# Helix, strand and acidic loop: a minibinder on a pRiA4b ORF-3 family protein

## The surface and the starting contacts

The binder covers a face of the target where strands, helices and loops meet, a surface rich in both aromatic and acidic side chains. The target is a plasmid pRiA4b ORF-3 family protein from Cyclobacterium, and the binder is a 90-residue minibinder.

Target sequence: MSSSNIQLNPVKLGVQLENMPHGVYRKLLVPDYINMMQLHAVLQIAMGWTFSHLFQFMDTRQRPKLIASFGAFESYEEPLPYEYEAHRLLLKRDYMERIGRKNLWYWYDFGDDWWHKISFLKPTKQDLIEFKGIPICMDAYGKCPPEDVGGAWGYQDFCDAIDNKKHPEYRSYREWLGLDMKMPYELEKVSITPINETLRAYFHSREWSRDTQQSFQEGWVEFFESREVS

Starting binder sequence: MERGIDFLFELIAEAEEEADRGGTPEEREELAALKAGARDLAARYREETARFARGGTSADRRAVMNALKRILDPLTRGVMVLLYRVPRRQ

Co-folded model of the target and the binder:
Amino acid sequence: MSSSNIQLNPVKLGVQLENMPHGVYRKLLVPDYINMMQLHAVLQIAMGWTFSHLFQFMDTRQRPKLIASFGAFESYEEPLPYEYEAHRLLLKRDYMERIGRKNLWYWYDFGDDWWHKISFLKPTKQDLIEFKGIPICMDAYGKCPPEDVGGAWGYQDFCDAIDNKKHPEYRSYREWLGLDMKMPYELEKVSITPINETLRAYFHSREWSRDTQQSFQEGWVEFFESREVS
Amino acid sequence: MERGIDFLFELIAEAEEEADRGGTPEEREELAALKAGARDLAARYREETARFARGGTSADRRAVMNALKRILDPLTRGVMVLLYRVPRRQ
């Protein structure tokens, strides 16, 4: 009954987006009971993405053993053999303790091909004191590629254009994202305050507690729409 | 996209090895159809990227890439189903 203690223990994650022209990193604390669907949602929020594409968690990049797949955006009518529903698999119990690899791989958007290396870090004493059981982003570096920018090649073109007024696509990219034409984009800077506001809202939403895969996407659409500023 | 297509073909090669060891005729036929679809997708990707090398807008490029994702995702999932299934339950 060691887990019967009331105190919640965090899992500390380092999340590195791979193969970027600049560093993109997030440091997170999550509850040790987090399931893989909740983790997917936390990662989407931390990266600034919109939960719009398929995802998978895998133990390796080569010869992957599928840990969890098909978030709330898709469902199968029949169970897949080795496939695990993301909301039924716990990060700590089912991956860290059973499979035990040093890293976890998160693949989001198979066409744009965003691969994240997730490392398991040791929480500091201060982390343990301050953790209140709500997922939190502790540190962030680098903006993530905009959703649907077109993978690494499209993102390189975006990076070449976004702060270069002489680039033929400068205005097009800024109009696409609804950006001020005069403010620098600043690829290396990201604020954790909006990330943490959204994480807190997610934790307190019914979506955090959903127990079925099939309703998850509908809830995410409602969650995003309820938080949009017109 | 290029890595996603390469990964799809890696999965197909693994699935072909498993089908040779003990796949049903139906599973082999399904895998062949997925492989044919993967070849078509790869050809379309090369064709579209060559077209965009000759010119085009970033908006058109993003729209085409999204259309190709709608083809890639079911193919990849279909191969993973064949590759990771449990042959039977005892």
């Amino acid at each position: 009954m060691s887990s019967s203690n009331i105190q919640l223990n965090p899992v500390k994650l380092g999340v590195q987006l791979e193969n970027m022209p600049h560093g993109v990193y997030r440091k997170l604390l999550v509850p040790d009971y987090i399931n893989m669907m909740q983790l997917h949602a936390v990662l989407q929020i931390a990266m600034g993405w919109t939960f719009s594409h398929l995802f998978q968690f895998m133990d390796t990049r080569q010869r992957p053993k599928l840990i969890a797949s098909f978030g709330a955006f898709e469902s199968y009518e029949e169970p897949l053999p080795y496939e695990y529903e993301a909301h039924r698999l716990l990060l700590k119990r089912d991956y860290m303790e059973r499979i035990g690899r040093k890293n976890l791989w998160y693949w989001y958007d198979f066409g744009d091909d965003w691969w994240h290396k997730i490392s398991f870090l040791k929480p500091t004493k201060q982390d343990l004191i301050e953790f209140k059981g709500i997922p939190i982003c502790m540190d962030a570096y680098g903006k993530c590629p905009p959703e649907d920018v077109g993978g690494a090649w499209g993102y390189q073109d975006f990076c070449d254009a976004i702060d270069n007024k002489k680039h033929p696509e400068y205005r097009s990219y800024r109009e696409w994202l609804g950006l001020d034409m005069k403010m620098p984009y600043e690829l290396e800077k990201v604020s954790i305050t909006p990330i943490n506001e959204t994480l807190r809202a997610y934790f307190h939403s019914r979506e955090w507690s959903r127990d079925t895969q099939q309703s998850f996407q509908e809830g995410w659409v409602e969650f995003f729409e309820s938080r949009e500023v017109s | 996209m290029e890595r996603g297509i390469d990964f799809l073909f890696e999965l197909i090669a693994e699935a072909e090895e498993e089908a040779d060891r003990g796949g049903t005729p139906e599973e082999r036929e399904e895998l062949a159809a997925l492989k044919a679809g993967a070849r078509d997708l790869a050809a379309r990707y090369r064709e579209e990227t060559a077209r965009f090398a000759r010119g085009g807008t970033s908006a058109d490029r993003r729209a085409v890439m999204n259309a190709l994702k709608r083809i890639l995702d079911p193919l990849t999932r279909g191969v993973m189903v064949l590759l990771y299934r449990v042959p039977r339950r005892q």

The binder's helix 3 supplied most of the starting contacts. Its Lys69 formed salt bridges with the target's Asp109, Asp112 and Asp148, Arg61 paired with Asp157, and Ser58 hydrogen-bonded to Glu169. Leu72 lay against Phe110. From helix 1, Phe7 rested on Pro64 and Trp107, and Arg3 paired with Asp113.

Structures and outcomes alike are a prediction model's plausible estimates; nothing was measured, and whether any design really binds is unknown. Each trial was compared with the working design, and its mutations were carried forward only if it ranked better.

## Trp107 and the Glu169 loop

The first trial combined F7Y + D40E, and it ranked far better than the starting design. Tyr7 gained a hydrogen bond to the target's Gln56 while staying against Trp107. Residue 40 had no steady target contact before or after. The added hydroxyl probably helped, though the pose also shifted and the two mutations were not separated. Both were carried forward.

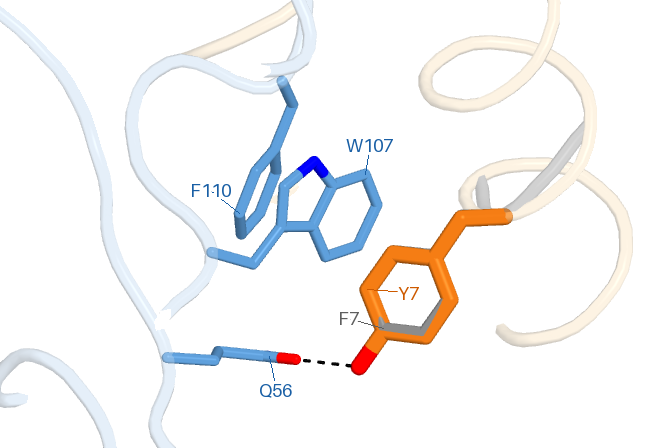
F7Y with the target's Gln56, Trp107 and Phe110; the old side chain is gray, the new one orange and the target's residues blue. Dashes in these pictures mark polar contacts in a single prediction; a bond that most other predictions lack is treated as absent in the text.

Next came S58Y + V81I, a pair that ranked far worse. Ser58 had hydrogen-bonded to the target's Glu169 through both backbone and side chain; Tyr58 lost those bonds and leaned on Tyr173 and Trp176 instead. Ile81 merely firmed up a slight contact with Leu80. A large aromatic ring was probably a poor exchange for a small polar group beside Glu169.

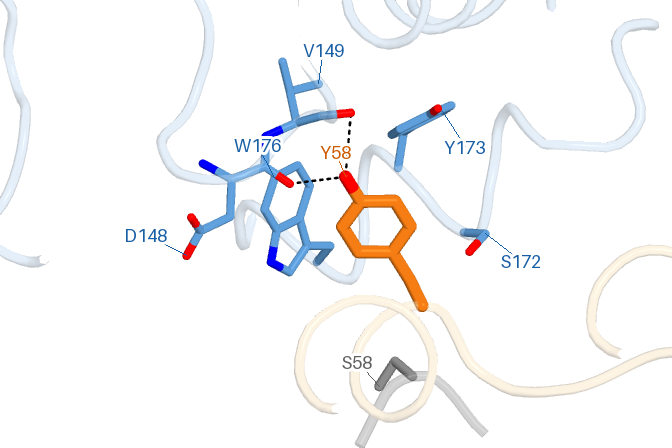
S58Y, with the target's Asp148, Val149, Ser172, Tyr173 and Trp176.

## The Asp157 helix and the acidic loops

With R61K + R77L, the design ranked worse. Lys61 kept the salt bridge to the target's Asp157, so that contact does not explain the drop. Arg77 had rested on Phe70; Leu77 moved to Ala72, Phe73 and Tyr76. The pose shifted and binder Arg3 lost Trp107, but these contacts leave the cause open.

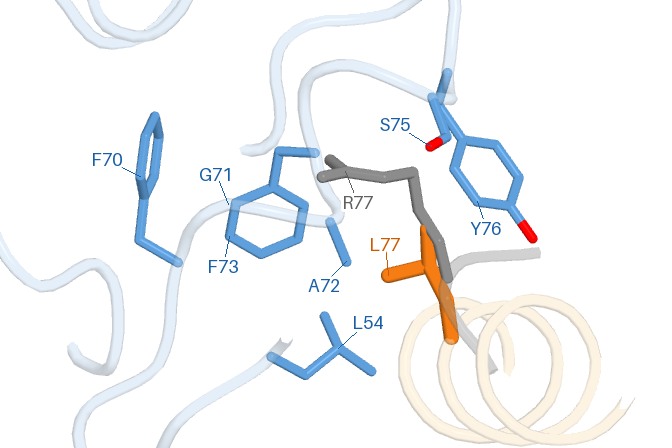
R77L, with target residues including Leu54, Phe70, Ala72, Phe73 and Tyr76.

The following trial carried Y7K + S58G + K69Y + R88W and ranked far worse. The model settled on no reliable placement, so the new contacts cannot be read. In the working design, Lys69 bridged the target's Asp109, Asp112 and Asp148; Tyr69 gave up the positive charge facing them, a likely contributor. Tyr7 and Ser58 also had hydrogen bonds to lose, while Arg88 had only a slight contact with Glu78.

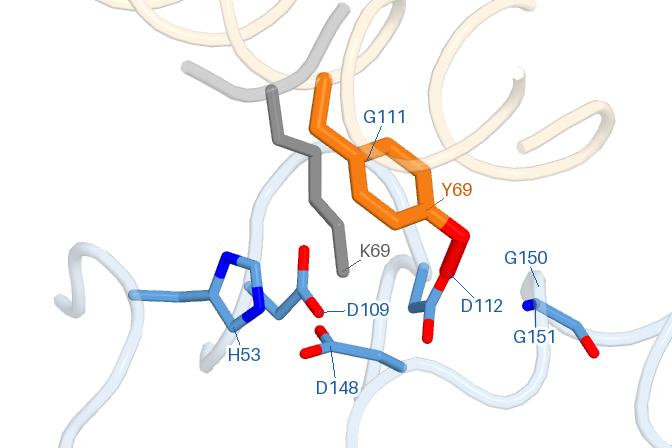
K69Y, with the target's His53, Asp109, Gly111, Asp112, Asp148 and neighbouring glycines.

Y7F + E17A + V81L + R88Q together ranked worse. Phe7 lost the hydrogen bond to the target's Gln56 and sat against Trp107 and Trp115. Leu81 touched Glu78 and Leu80, Gln88 reached Pro81, and residue 17 contacted nothing steadily in either form. Removing the Tyr7 hydroxyl is a plausible reason, in keeping with the first trial, but four mutations changed at once.

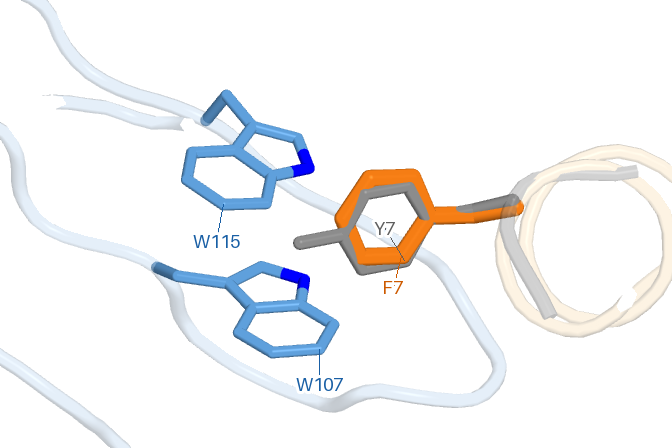
Y7F, with the target's Trp107 and Trp115.

## Phe110 and its surroundings

The pair L72Q + P87I ranked far worse. Leu72 had rested on the target's Phe110; Gln72 made a hydrogen bond to that residue's backbone instead. Ile87 gained only a faint contact with Arg63. The pose shifted, and binder Met1 lost its backbone pairing with Gly111. Trading a greasy contact with an aromatic ring for a polar one probably cost more than it returned.

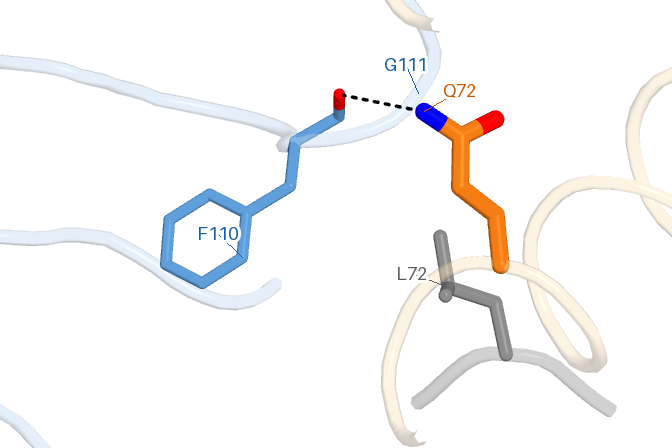
L72Q, with the target's Phe110 and Gly111.

R3M + S58D + R61K + R62Q also ranked far worse, again without a dependable pose. Before the change, Arg3 paired with the target's Asp113, Ser58 bonded to Glu169, Arg61 paired with Asp157, and Arg62 lay against Val149, Tyr173 and Trp176. Met3 and Gln62 removed positive charge and Asp58 added negative charge, a shift that probably suits an acidic surface badly. No single mutation can be blamed.

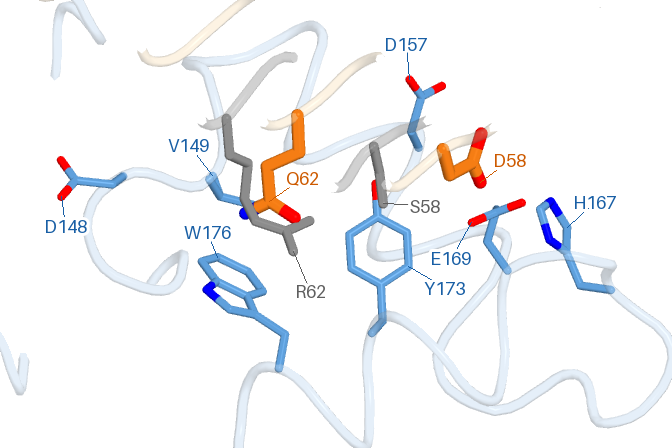
S58D and R62Q, with target residues including Val149, Asp157, Glu169, Tyr173 and Trp176.

When G4Y + N66H were made, the design ranked about level with the working one, which therefore stayed as it was. Tyr4 found new contacts with the target's Phe110 and Gly111, whereas His66 loosened the contact that Asn66 had made with Asp148. Binder Arg3 also lost Trp107 and Trp115. Gains and losses may have roughly cancelled.

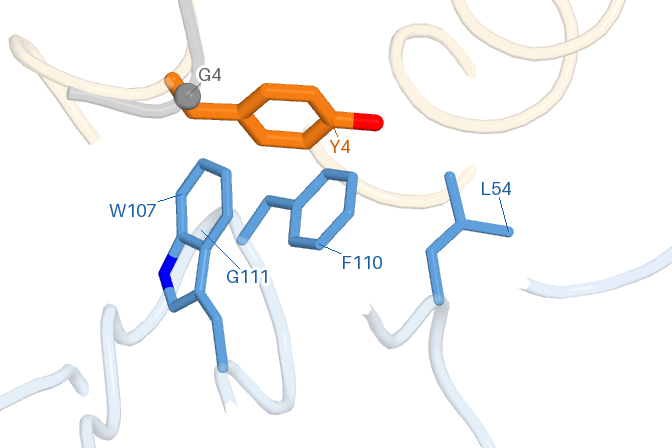
G4Y, with the target's Leu54, Trp107, Phe110 and Gly111.

## From Asp148 to Leu54

Y7F + R61Y + K69R + P87I ranked far worse. Arg69 kept salt bridges to the target's Asp109, Asp112 and Asp148 and added a hydrogen bond to His53, so lost charge at 69 cannot be the reason. Tyr61, however, exchanged the salt bridge to Asp157 for contact with Trp153, and Phe7 lost its hydrogen bond to Gln56. Ser58 lost its hydrogen bonds to Glu169 as the pose shifted. Lost polar pairing probably mattered, with its source unresolved; residue 87 had no steady contact either way.

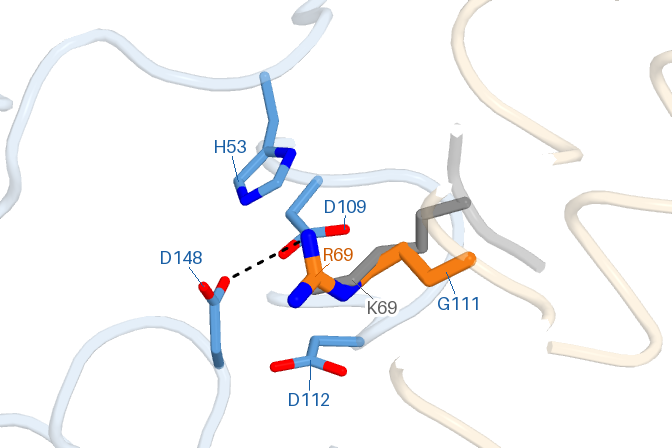
K69R, with the target's His53, Asp109, Gly111, Asp112 and Asp148.

For R61K + D73T, the outcome was again far worse. Lys61 held its salt bridge to the target's Asp157 and touched Trp153 as well. Thr73 left Leu54 for Phe110, and in the shifted pose Tyr7 lost its bond to Gln56. That last loss may have contributed, but the contacts do not account for so large a drop.

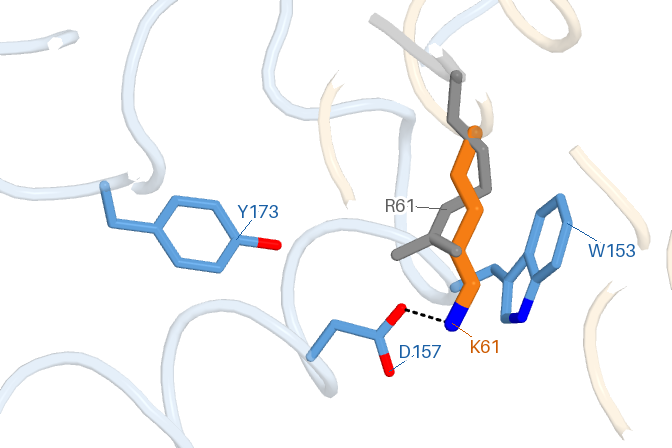
R61K, with the target's Trp153, Asp157 and Tyr173.

D73E + V81R made no clear difference in rank, so neither mutation was kept. Glu73 stayed on the target's Leu54 and added Phe110. Arg81 formed a salt bridge with Glu77 and a hydrogen bond to the backbone of Glu78, where Val81 had made only slight contact with Leu80. Against this, Arg3 lost Trp107 and Trp115, and Tyr7 exchanged its bond to Gln56 for one to the backbone of Arg61. The new charge pairing was perhaps offset by those losses.

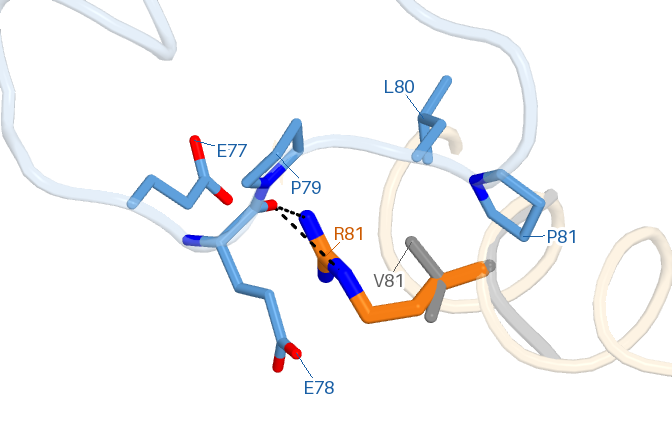
V81R, with the target's Glu77, Glu78, Pro79, Leu80 and Pro81.

## The Trp176 helix and the Phe70 loop

G56D + R62K ranked far worse, and no trustworthy pose emerged. Gly56 had only brushed the target's Glu169, and Asp56 would bring negative charge near it, a possible source of repulsion. Arg62 had lain across Val149, Tyr173 and Trp176; Lys62 keeps the charge but is a different shape. The two effects cannot be told apart.

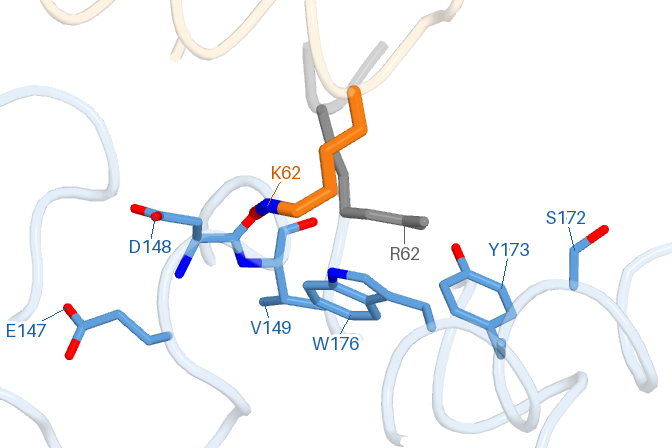
R62K, with target residues including Asp148, Val149, Tyr173 and Trp176.

R3S + R61F + R77F + Y84L was another combination that ranked far worse. Ser3 made a hydrogen bond to the target's Asp113 but no salt bridge, and Phe61 met Trp153 in place of Asp157. Phe77 lost Phe70, and Leu84 moved from Leu80 and Tyr82 to Phe73. Ser58 also gave up its hydrogen bonds to Glu169. Removing three arginines from an acidic interface is a reasonable explanation, though not a proven one.

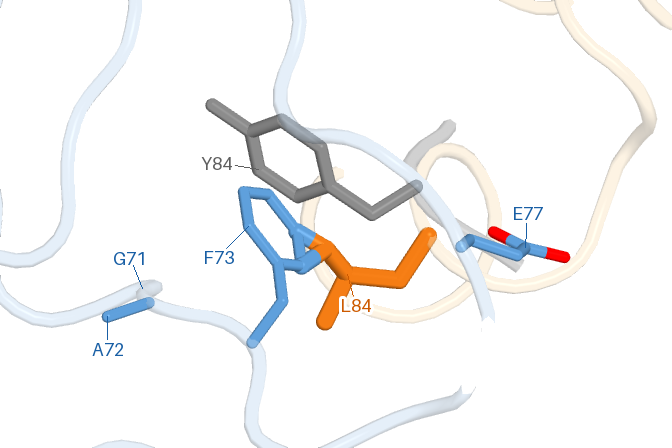
Y84L, with the target's Gly71, Ala72, Phe73 and Glu77.

The next set, D73E + T76V + V81Y + Y84G, ranked better, and all four mutations were carried forward. Glu73 gained a hydrogen bond to the target's His53 and kept Leu54, despite lying near the like-charged Asp109. Val76 held the same Leu54 and Phe110 contacts as Thr76, with a greasier side chain that probably suits them. Tyr81 and Gly84 had no steady contact, although Tyr84 had touched Leu80 and Tyr82. The credit belongs to the set; D73E had earlier ranked level alongside V81R.

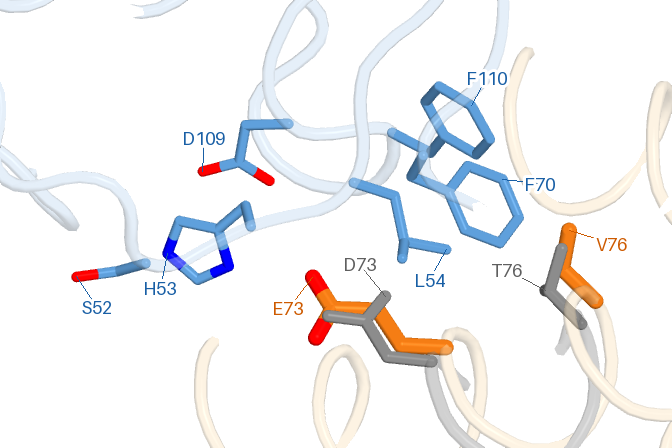
D73E and T76V, with the target's Ser52, His53, Leu54, Phe70, Asp109 and Phe110.

## The Asp113 loop and Trp115

R3K + L72H left the ranking about the same, and the working design stood. Lys3 still touched the target's Asp113 but lost the salt bridge, along with Trp107 and Trp115. His72 remained on Phe110. Keeping a positive charge at 3 and a ring against Phe110 may be why the pair was tolerated.

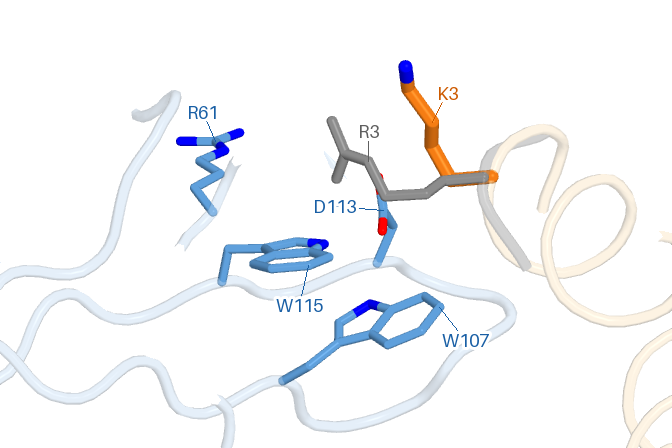
R3K, with the target's Arg61, Trp107, Asp113 and Trp115.

R3Y + K69T + R77Y + P87F ranked worse. Tyr3 kept its contacts with the target's Trp107, Asp113 and Trp115 but not the salt bridge. Thr69 retained only Gly111, losing every salt bridge to the acidic loops. Tyr77 moved from Phe70 to Phe73, and Phe87 lost Ala72. The missing positive charge at 3 and 69 is the likeliest common thread.

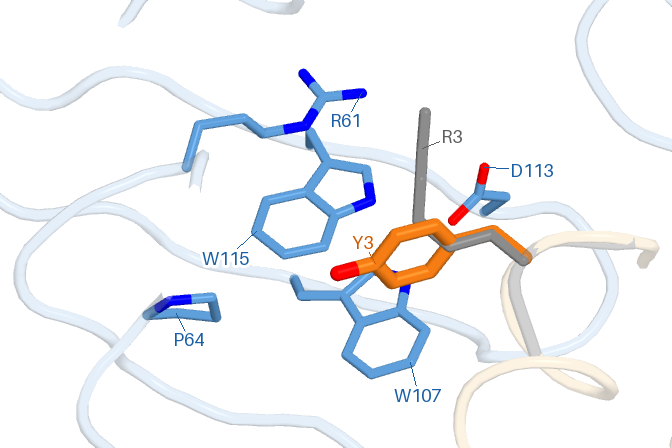
R3Y, with the target's Arg61, Pro64, Trp107, Asp113 and Trp115.

R3S + S58E + E73D + R85A ranked worse too, in a different pose. Ser3 kept only Asp113 on the target, by a hydrogen bond. Glu58 faced the like-charged Glu169, Asp73 lost His53 but kept Leu54, and Ala85 gave up Arg85's salt bridge to Glu83. The shift toward negative charge probably hurt, without showing which mutation mattered most.

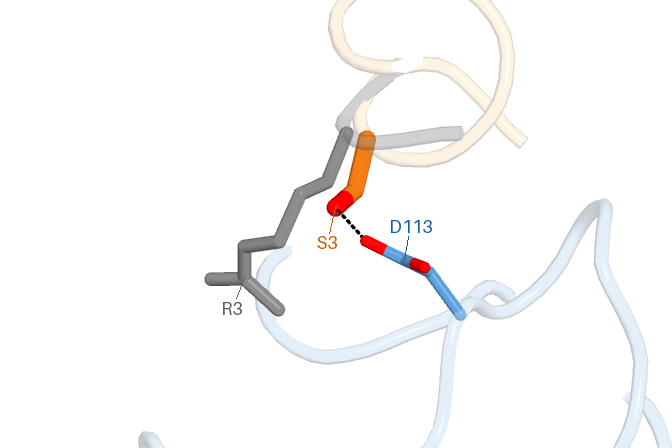
R3S, with the target's Asp113.

## The assembled interface

The best design overall was therefore the one carrying F7Y + D40E + D73E + T76V + V81Y + Y84G, which ranked far better than the start.

Final binder sequence: MERGIDYLFELIAEAEEEADRGGTPEEREELAALKAGARELAARYREETARFARGGTSADRRAVMNALKRILEPLVRGVMYLLGRVPRRQ

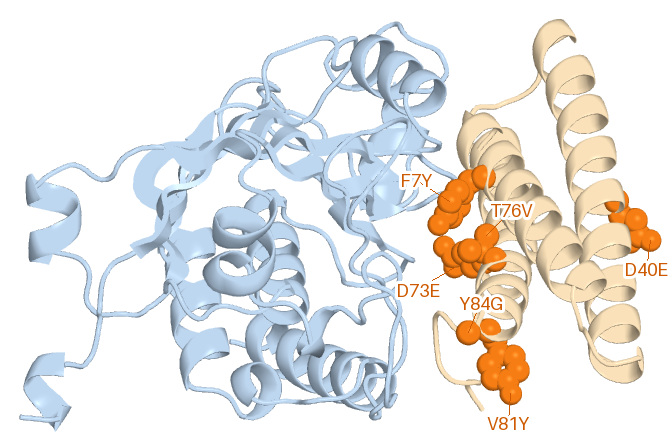
The whole final complex, with the target pale blue, the binder pale orange and the side chains that differ from the start as orange spheres.

## What this target wants from a binder

The predictions favor positive charge opposite the acidic loops. Lys69, facing Asp109, Asp112 and Asp148, was never replaced without a loss, even by Arg, though always alongside other mutations. At position 3, facing Asp113, Lys was tolerated in one pair, while Ser, Met and Tyr appeared only in losing sets.

Position 7 favors Tyr, which can both lie against Trp107 and hydrogen-bond to Gln56; Phe and Lys fared worse in combination. Position 58 favors a small, neutral, polar Ser beside Glu169. Tyr, Gly, Asp and Glu all came with losses, and added acid there looks especially unwise.

Arg is the safer choice at 61 and 62, near Asp157 and Trp176. Lys lost in every set that included it at either position, even where the Asp157 salt bridge survived, for reasons the contacts leave unclear. Position 72 needs a side chain that rests on Phe110: Leu did, His was tolerated, and Gln went with a large loss.

Near His53 and Leu54, Glu73 and Val76 are favored as part of a set, not as proven single gains. Arg77, against Phe70, is best left alone, since Leu, Phe and Tyr all sat in losing combinations. Above all, the predictions advise against adding negative charge near Glu169 or giving up positive charge beside the aspartates.